The target is the DUF6922 domain-containing protein from Cytophagia.

Target sequence: MQPKSSSARPSISKLAFWDVQWESIDFEADSLFVIGKVLNYGTWDDIVAMLRYYGLERVRAEVVHGTYYKKTALSFLCLLLELEEQDFVVYQQRQARRPAWNH

Starting minibinder sequence: SIRIMGKDDKSGSVVYLDENNDLYLVYDGKITKLLEEARAMADKPSKFGDVDVKAFKTKDGTFVIYSKPGEPFSLVKL

Backbone model:
Amino acid sequence: MQPKSSSARPSISKLAFWDVQWESIDFEADSLFVIGKVLNYGTWDDIVAMLRYYGLERVRAEVVHGTYYKKTALSFLCLLLELEEQDFVVYQQRQARRPAWNH
Amino acid sequence: SIRIMGKDDKSGSVVYLDENNDLYLVYDGKITKLLEEARAMADKPSKFGDVDVKAFKTKDGTFVIYSKPGEPFSLVKL
């Protein structure tokens, strides 16, 4: 039997969340924010906890919408979730960074 | 017919696939079977900071081997 999901918080350290109030994070509603912070700034244990909490399917569906990933985080996501860099919004933002036009 | 999947020089631990794609850990003079019929998801390992990471798919799901500095490879199921 699993604990109630709406009241459960994952075993993720505060490390990646230095710039927000830890207790105010809604891990169900703020999932993309959490995913991005943990992948960029968390420990490996935090990453495993986050992936187990959301599940690989949910992470795969959401992670492409993140606006910033360190290079190593992006590479790991592509490997683990069988994604390509061009699937990510951050890739298209890098290609269109100059205001010639965002095609 | 053995393929090295990871090697940590500091702990001396090594993980390899045998000809049946069974994954083994060699550490501290012991050989331990970690997974059966595992398929590596990429040829190259990934790193998160100083942690080496490699993912495998099996009939039972997705697994990752990882090595924190100075520690032998460990296994986690995702």

All structures and outcomes described here were predicted by computation, and none was measured in an experiment.

The first variant changed I to A at position 65 of the binder, which was computed to be favorable. This position lies in strand 7, and neither residue kept a lasting contact with the target, so the contacts do not explain the gain. Its binder neighbors V64 and Y66 both rested on target W44, which leaves an indirect effect possible. The variant became the template, the best design so far, on which the next change was made and judged.

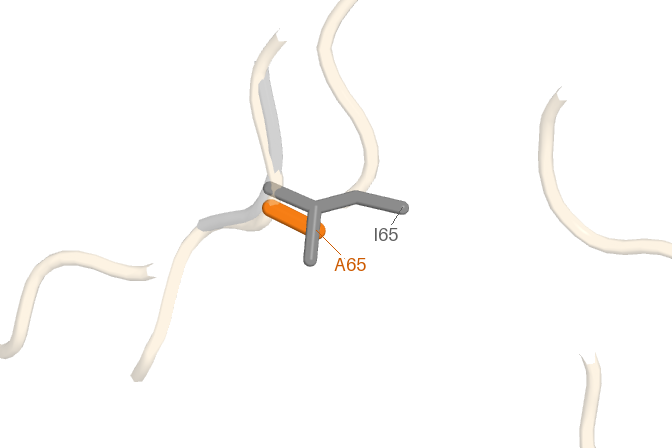
I to A at position 65, with the old side chain in gray and the new one in orange; target residues, blue in close-ups, are too distant to appear here. Dashes in these pictures mark polar contacts in a single prediction; the text goes by what most predictions agree on, which may be fewer bonds.

Changing V to H at position 76, in strand 8, made predicted binding weaker. Valine had nestled against V48 on a target helix, whereas histidine only grazed target V48 and R52. Elsewhere, binder F48 gained contact with target T72 and binder Y66 formed a hydrogen bond to target D45, but these apparently did not make up for the looser nonpolar fit. The template kept V76.

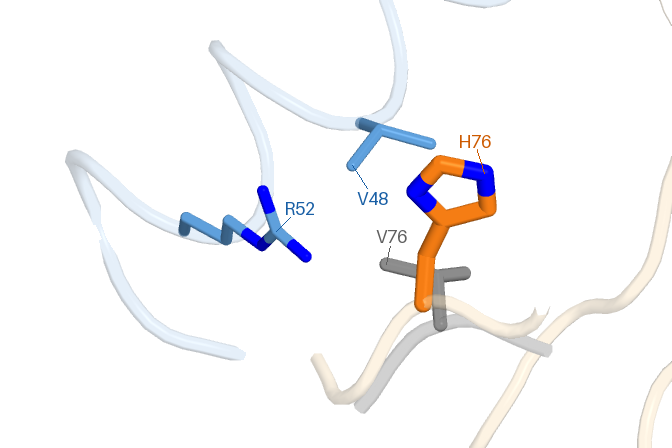
V to H at position 76, shown with target V48 and R52.

A change of V to E at position 76 was predicted to be harmful. Glutamate formed a salt bridge with target R52 but gave up the packing against target V48. Together with the histidine result, this suggests that covering V48 matters more here than adding a polar interaction. A charged group must shed some water to pair up, so a new salt bridge need not be a net gain. Valine stayed.

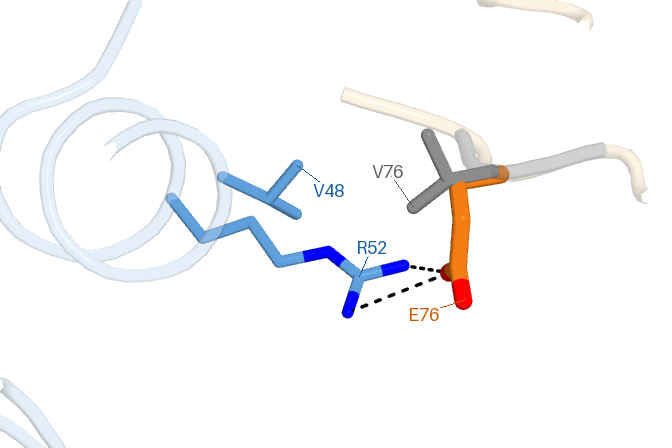
V to E at position 76, beside target V48 and R52.

In strand 7, Y to F at position 66 was predicted to be tolerated, leaving the variant about level with the template. Both rings lay against target W44. Phenylalanine is tyrosine without the hydroxyl, so that group appeared to contribute little. With no clear advantage, the change was not carried forward.

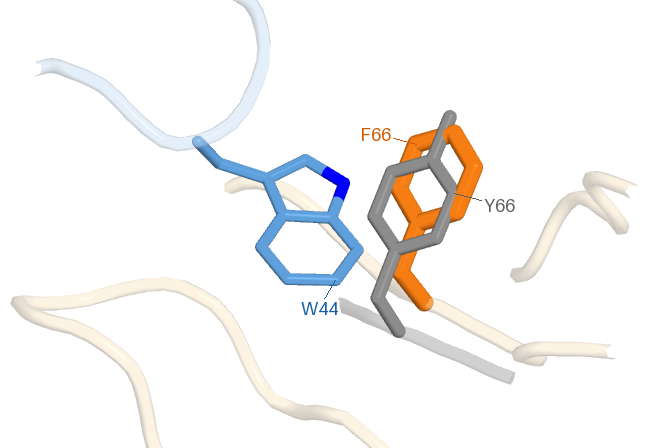
Y to F at position 66, with target W44.

The next variant, Y to V at position 66, was computed to be unfavorable. Valine still touched target W44, so the partner was unchanged. A short, branched side chain offers much less surface to a tryptophan than a flat ring does, which may be why phenylalanine could stand in for tyrosine and valine could not. Y66 was retained.

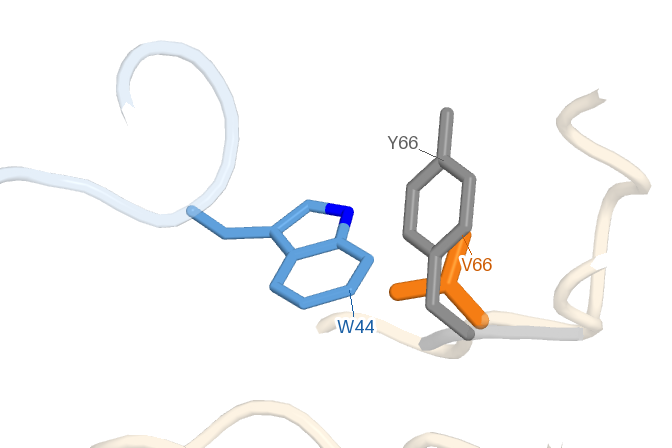
Y to V at position 66, with target W44.

In strand 5, F to L at position 48 was predicted to be advantageous. In the template, phenylalanine had lain against target G42, T43, W44 and I47. Leucine kept W44 and I47 and exchanged the glycine and threonine contacts for target F76. The smaller, more flexible side chain probably settled more easily among these hydrophobic helix residues. This variant, carrying A65 and L48, became the template.

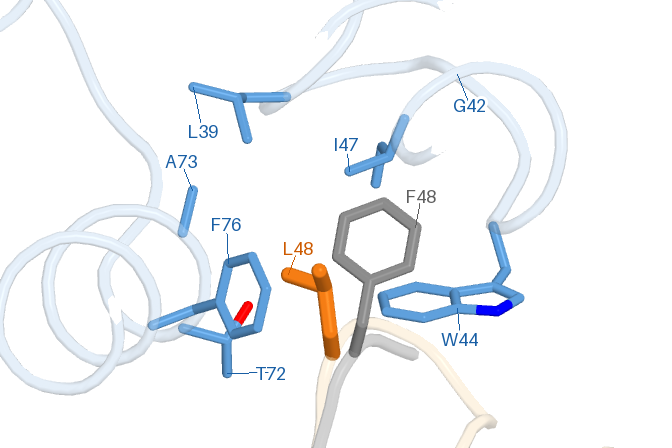
F to L at position 48, among target L39, G42, W44, I47, T72, A73 and F76.

With K to M at position 77, in strand 8, predicted binding was weaker. Lysine had made a hydrogen bond through its backbone to target R52, while methionine only brushed that residue. Binder A42 also lost its contact with target L79. Methionine has the same backbone atoms, so the change may have shifted how this end of the strand sat on the target. The template kept K77.

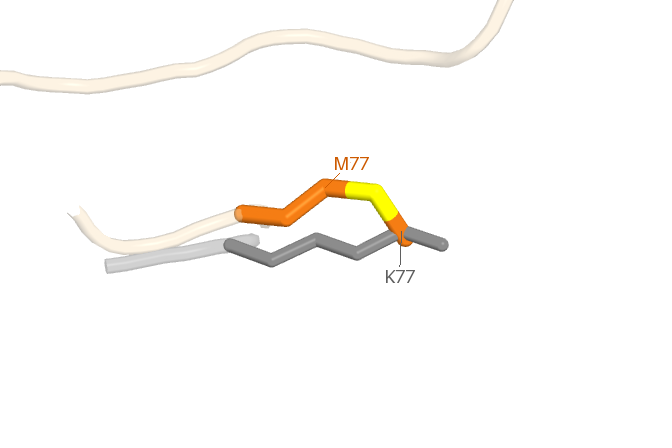
K to M at position 77, with no target residue near enough to be shown.

Changing K to H at position 47, in strand 5, was predicted to be strongly damaging. Lysine had made only glancing contact with target T72, and histidine gained a backbone hydrogen bond to it. Binder D50 also gained a hydrogen bond to the backbone of target W44, but binder T62 and L78 both came away from target L56. One reading is that the binder shifted, and the new polar bonds were worth less than the lost packing. The change was dropped.

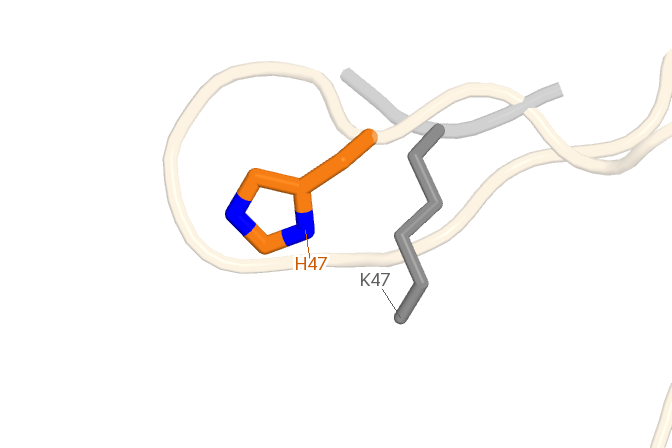
K to H at position 47, with no target residue within drawing distance.

The loop change R to M at position 39 was predicted to be harmless, though it brought no clear benefit. Arginine had formed a salt bridge with target E82, and methionine found no stable partner, while binder K68 gained contact with target W44. Either the salt bridge was worth little or the new contact offset its loss. R39 remained in the template.

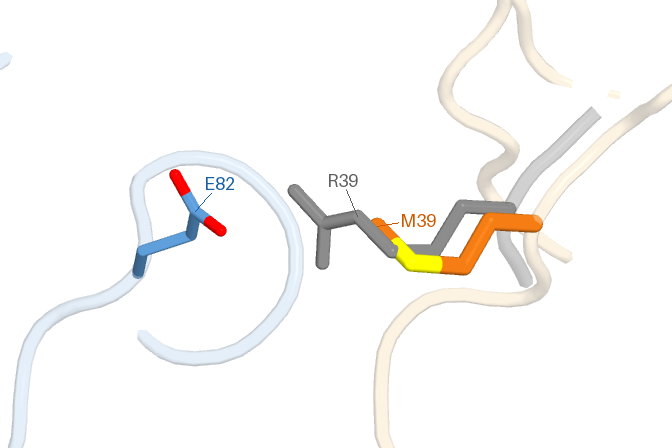
R to M at binder position 39, shown with target E82.

Predicted binding was about the same after L to M at position 48. Leucine had touched target W44, I47 and F76; methionine kept the aromatic partners, left I47 and reached target L39 and A73. This hydrophobic patch seemed to accept either flexible, nonaromatic side chain, even though they fitted it differently. The template kept L48.

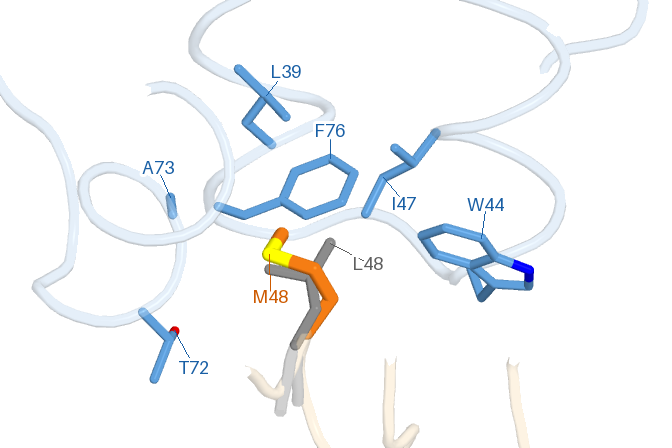
L to M at position 48, among target L39, W44, I47, T72, A73 and F76.

The variant with K to G at position 47 was computed to be highly unfavorable. Glycine, like lysine, only skimmed target T72, and binder L48 gained contact with that residue, so the contacts do not account for the large drop. Glycine makes a backbone more flexible and generally suits strands poorly, so it may have loosened the strand that presents L48. Lysine stayed in place.

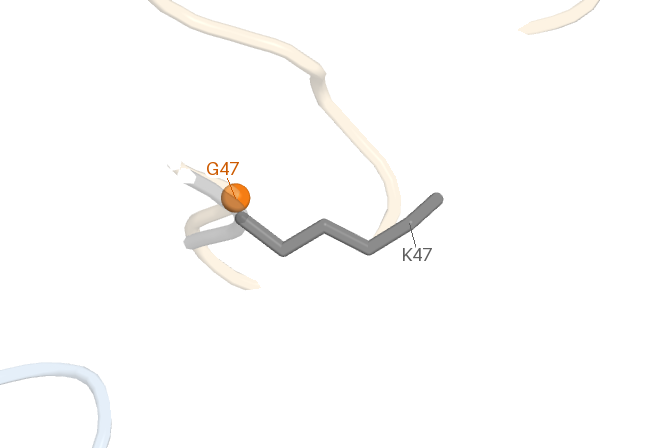
K to G at position 47, with no target residue close enough to appear.

In strand 6, V to L at position 53 was predicted to be harmful. Both residues sat against target W44 and F76, but a binder loop lost contacts: M41 parted from target E82, and A42 from target L79. The longer leucine may have nudged the surfaces apart where valine already fitted. The template kept V53.

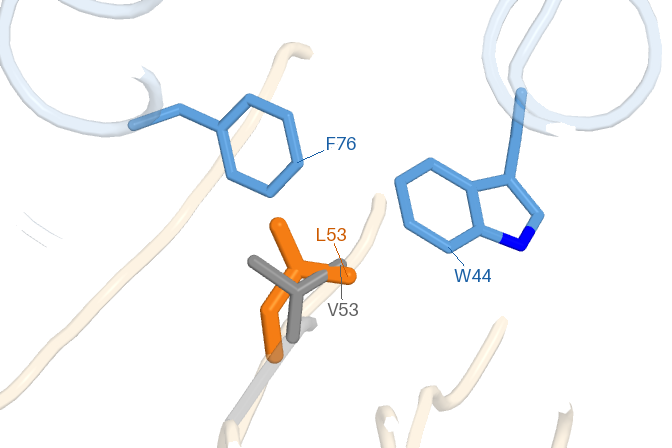
V to L at position 53, next to target W44 and F76.

Further along strand 6, A to V at position 55 made predicted binding stronger. Alanine had scarcely reached target L79 and L80, whereas valine pressed against target F76 and L80. Binder K57 also gained a hydrogen bond to the backbone of target L80 and packed against target E82. Valine's added methyl groups probably filled spare room beside the hydrophobic helix surface, and its branched shape suits a strand. The change joined A65 and L48 in the template.

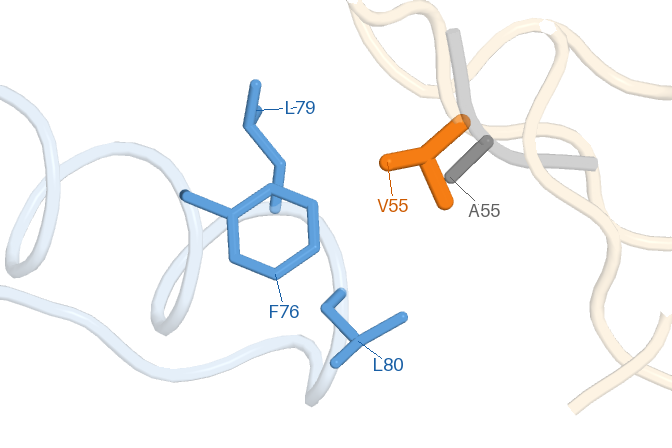
A to V at position 55, with target F76, L79 and L80.

On this template, L to F at position 48, which restored the starting residue, was computed to be unfavorable. Leucine now contacted target W44, I47, A73 and F76, and phenylalanine touched all of these plus target L39. Wider reach did not help, perhaps because the rigid ring fitted the patch less comfortably. Leucine had now ranked above phenylalanine with either alanine or valine at position 55, and it was kept.

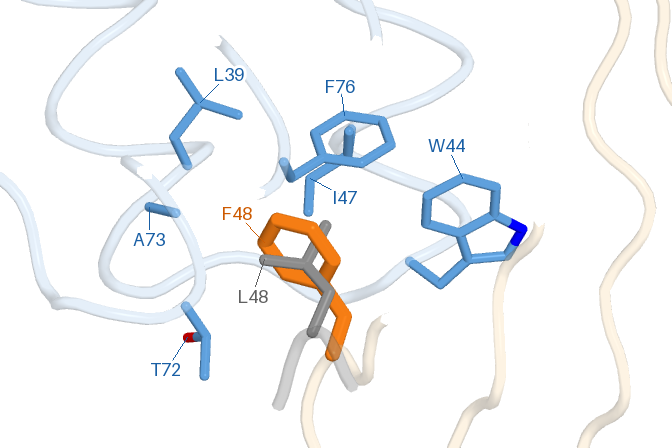
L to F at position 48, surrounded by target L39, W44, I47, T72, A73 and F76.

Changing K to Q at position 47 was predicted to be damaging. Both side chains had only marginal contact with target T72, leaving the result unexplained by contacts. Histidine, glycine and glutamine all lack lysine's full positive charge, so that charge, or a role for lysine within the binder's own fold, may matter. K47 was retained.

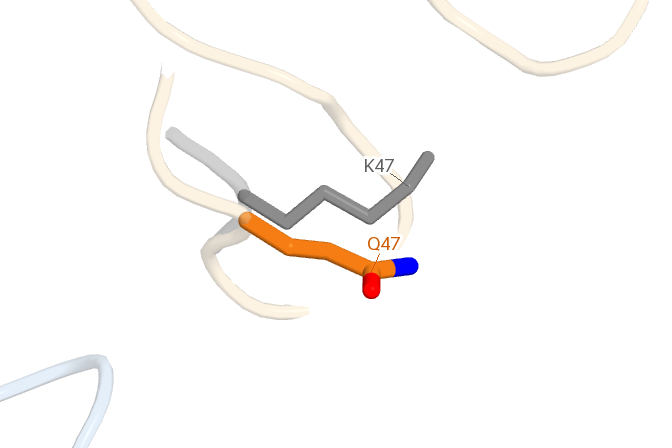
K to Q at position 47, with no target residue near enough to be drawn.

Predicted binding was much weaker with Y to T at position 66. Threonine remained in contact with target W44, and binder M41 gained contact with target L79. Threonine resembles valine in shape but is more polar, so it probably made an even poorer partner for the tryptophan. The series at this position pointed to the aromatic ring as the useful feature, and the template kept Y66.

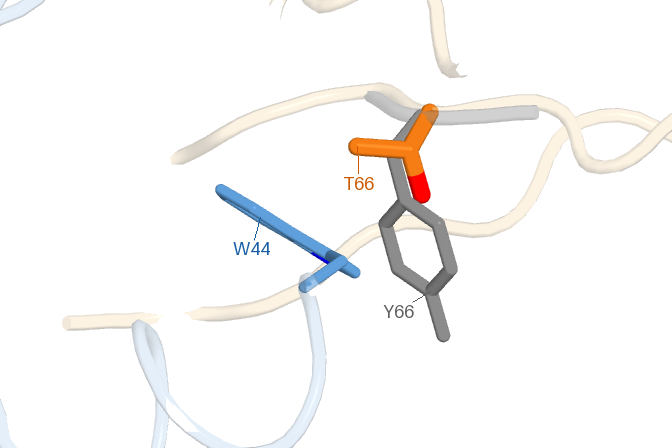
Y to T at position 66, beside target W44.

In strand 5, S to L at position 46 was predicted to be tolerated, with little difference from the template. Serine had lightly touched target L79, while leucine lay against target T72, S75 and F76. Binder M41 and V55 also gained contact with target L79, and binder L48 with target T72. The contacts do not show why this extra packing brought no benefit. The change was not adopted.

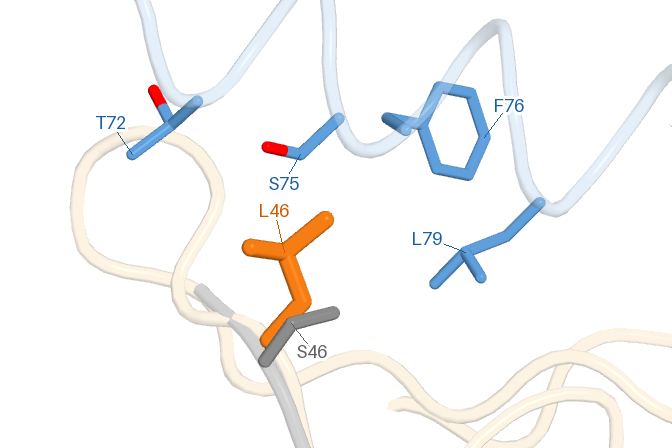
S to L at position 46, with target T72, S75, F76 and L79.

The best design overall combined I to A at position 65, F to L at position 48 and A to V at position 55. Its predicted binding was much stronger than that of the starting design, and its interface was modelled with confidence.

Final minibinder sequence: SIRIMGKDDKSGSVVYLDENNDLYLVYDGKITKLLEEARAMADKPSKLGDVDVKVFKTKDGTFVAYSKPGEPFSLVKL

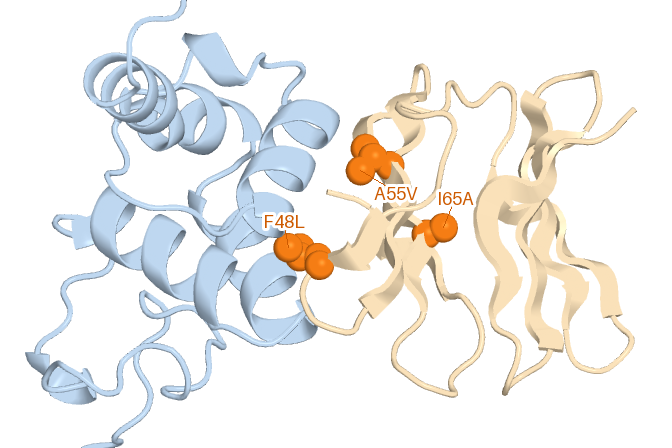
The whole final complex, with the target in pale blue, the binder in pale orange and the side chains that differ from the start as orange spheres.

For this target, the predictions favored binder strands that lay well-sized hydrophobic side chains across the helical surface around target W44, F76 and L80. Binder position 48 did best with leucine or methionine, position 53 with valine over leucine, and position 55 with valine over alanine. Position 66 called for an aromatic ring, tyrosine or phenylalanine, against target W44, and position 76 for a nonpolar valine against target V48. Alanine at 65 and lysine at 47 were also preferred, despite little or no direct contact.

Other modelled contacts came from positions that were never varied, so their preferences remain open. Binder V51 and V64 helped cover target W44, binder T62 and L78 met target L56, and binder K57 and K68 formed salt bridges with target E82 and D45, respectively.

The predictions argued against phenylalanine at 48, small branched residues at 66, polar or charged residues at 76, and the tested replacements of K47 and K77. Added hydrogen bonds, salt bridges or packing did not reliably improve a variant, so the results favored matching each side chain to the space available while preserving the existing hydrophobic fit.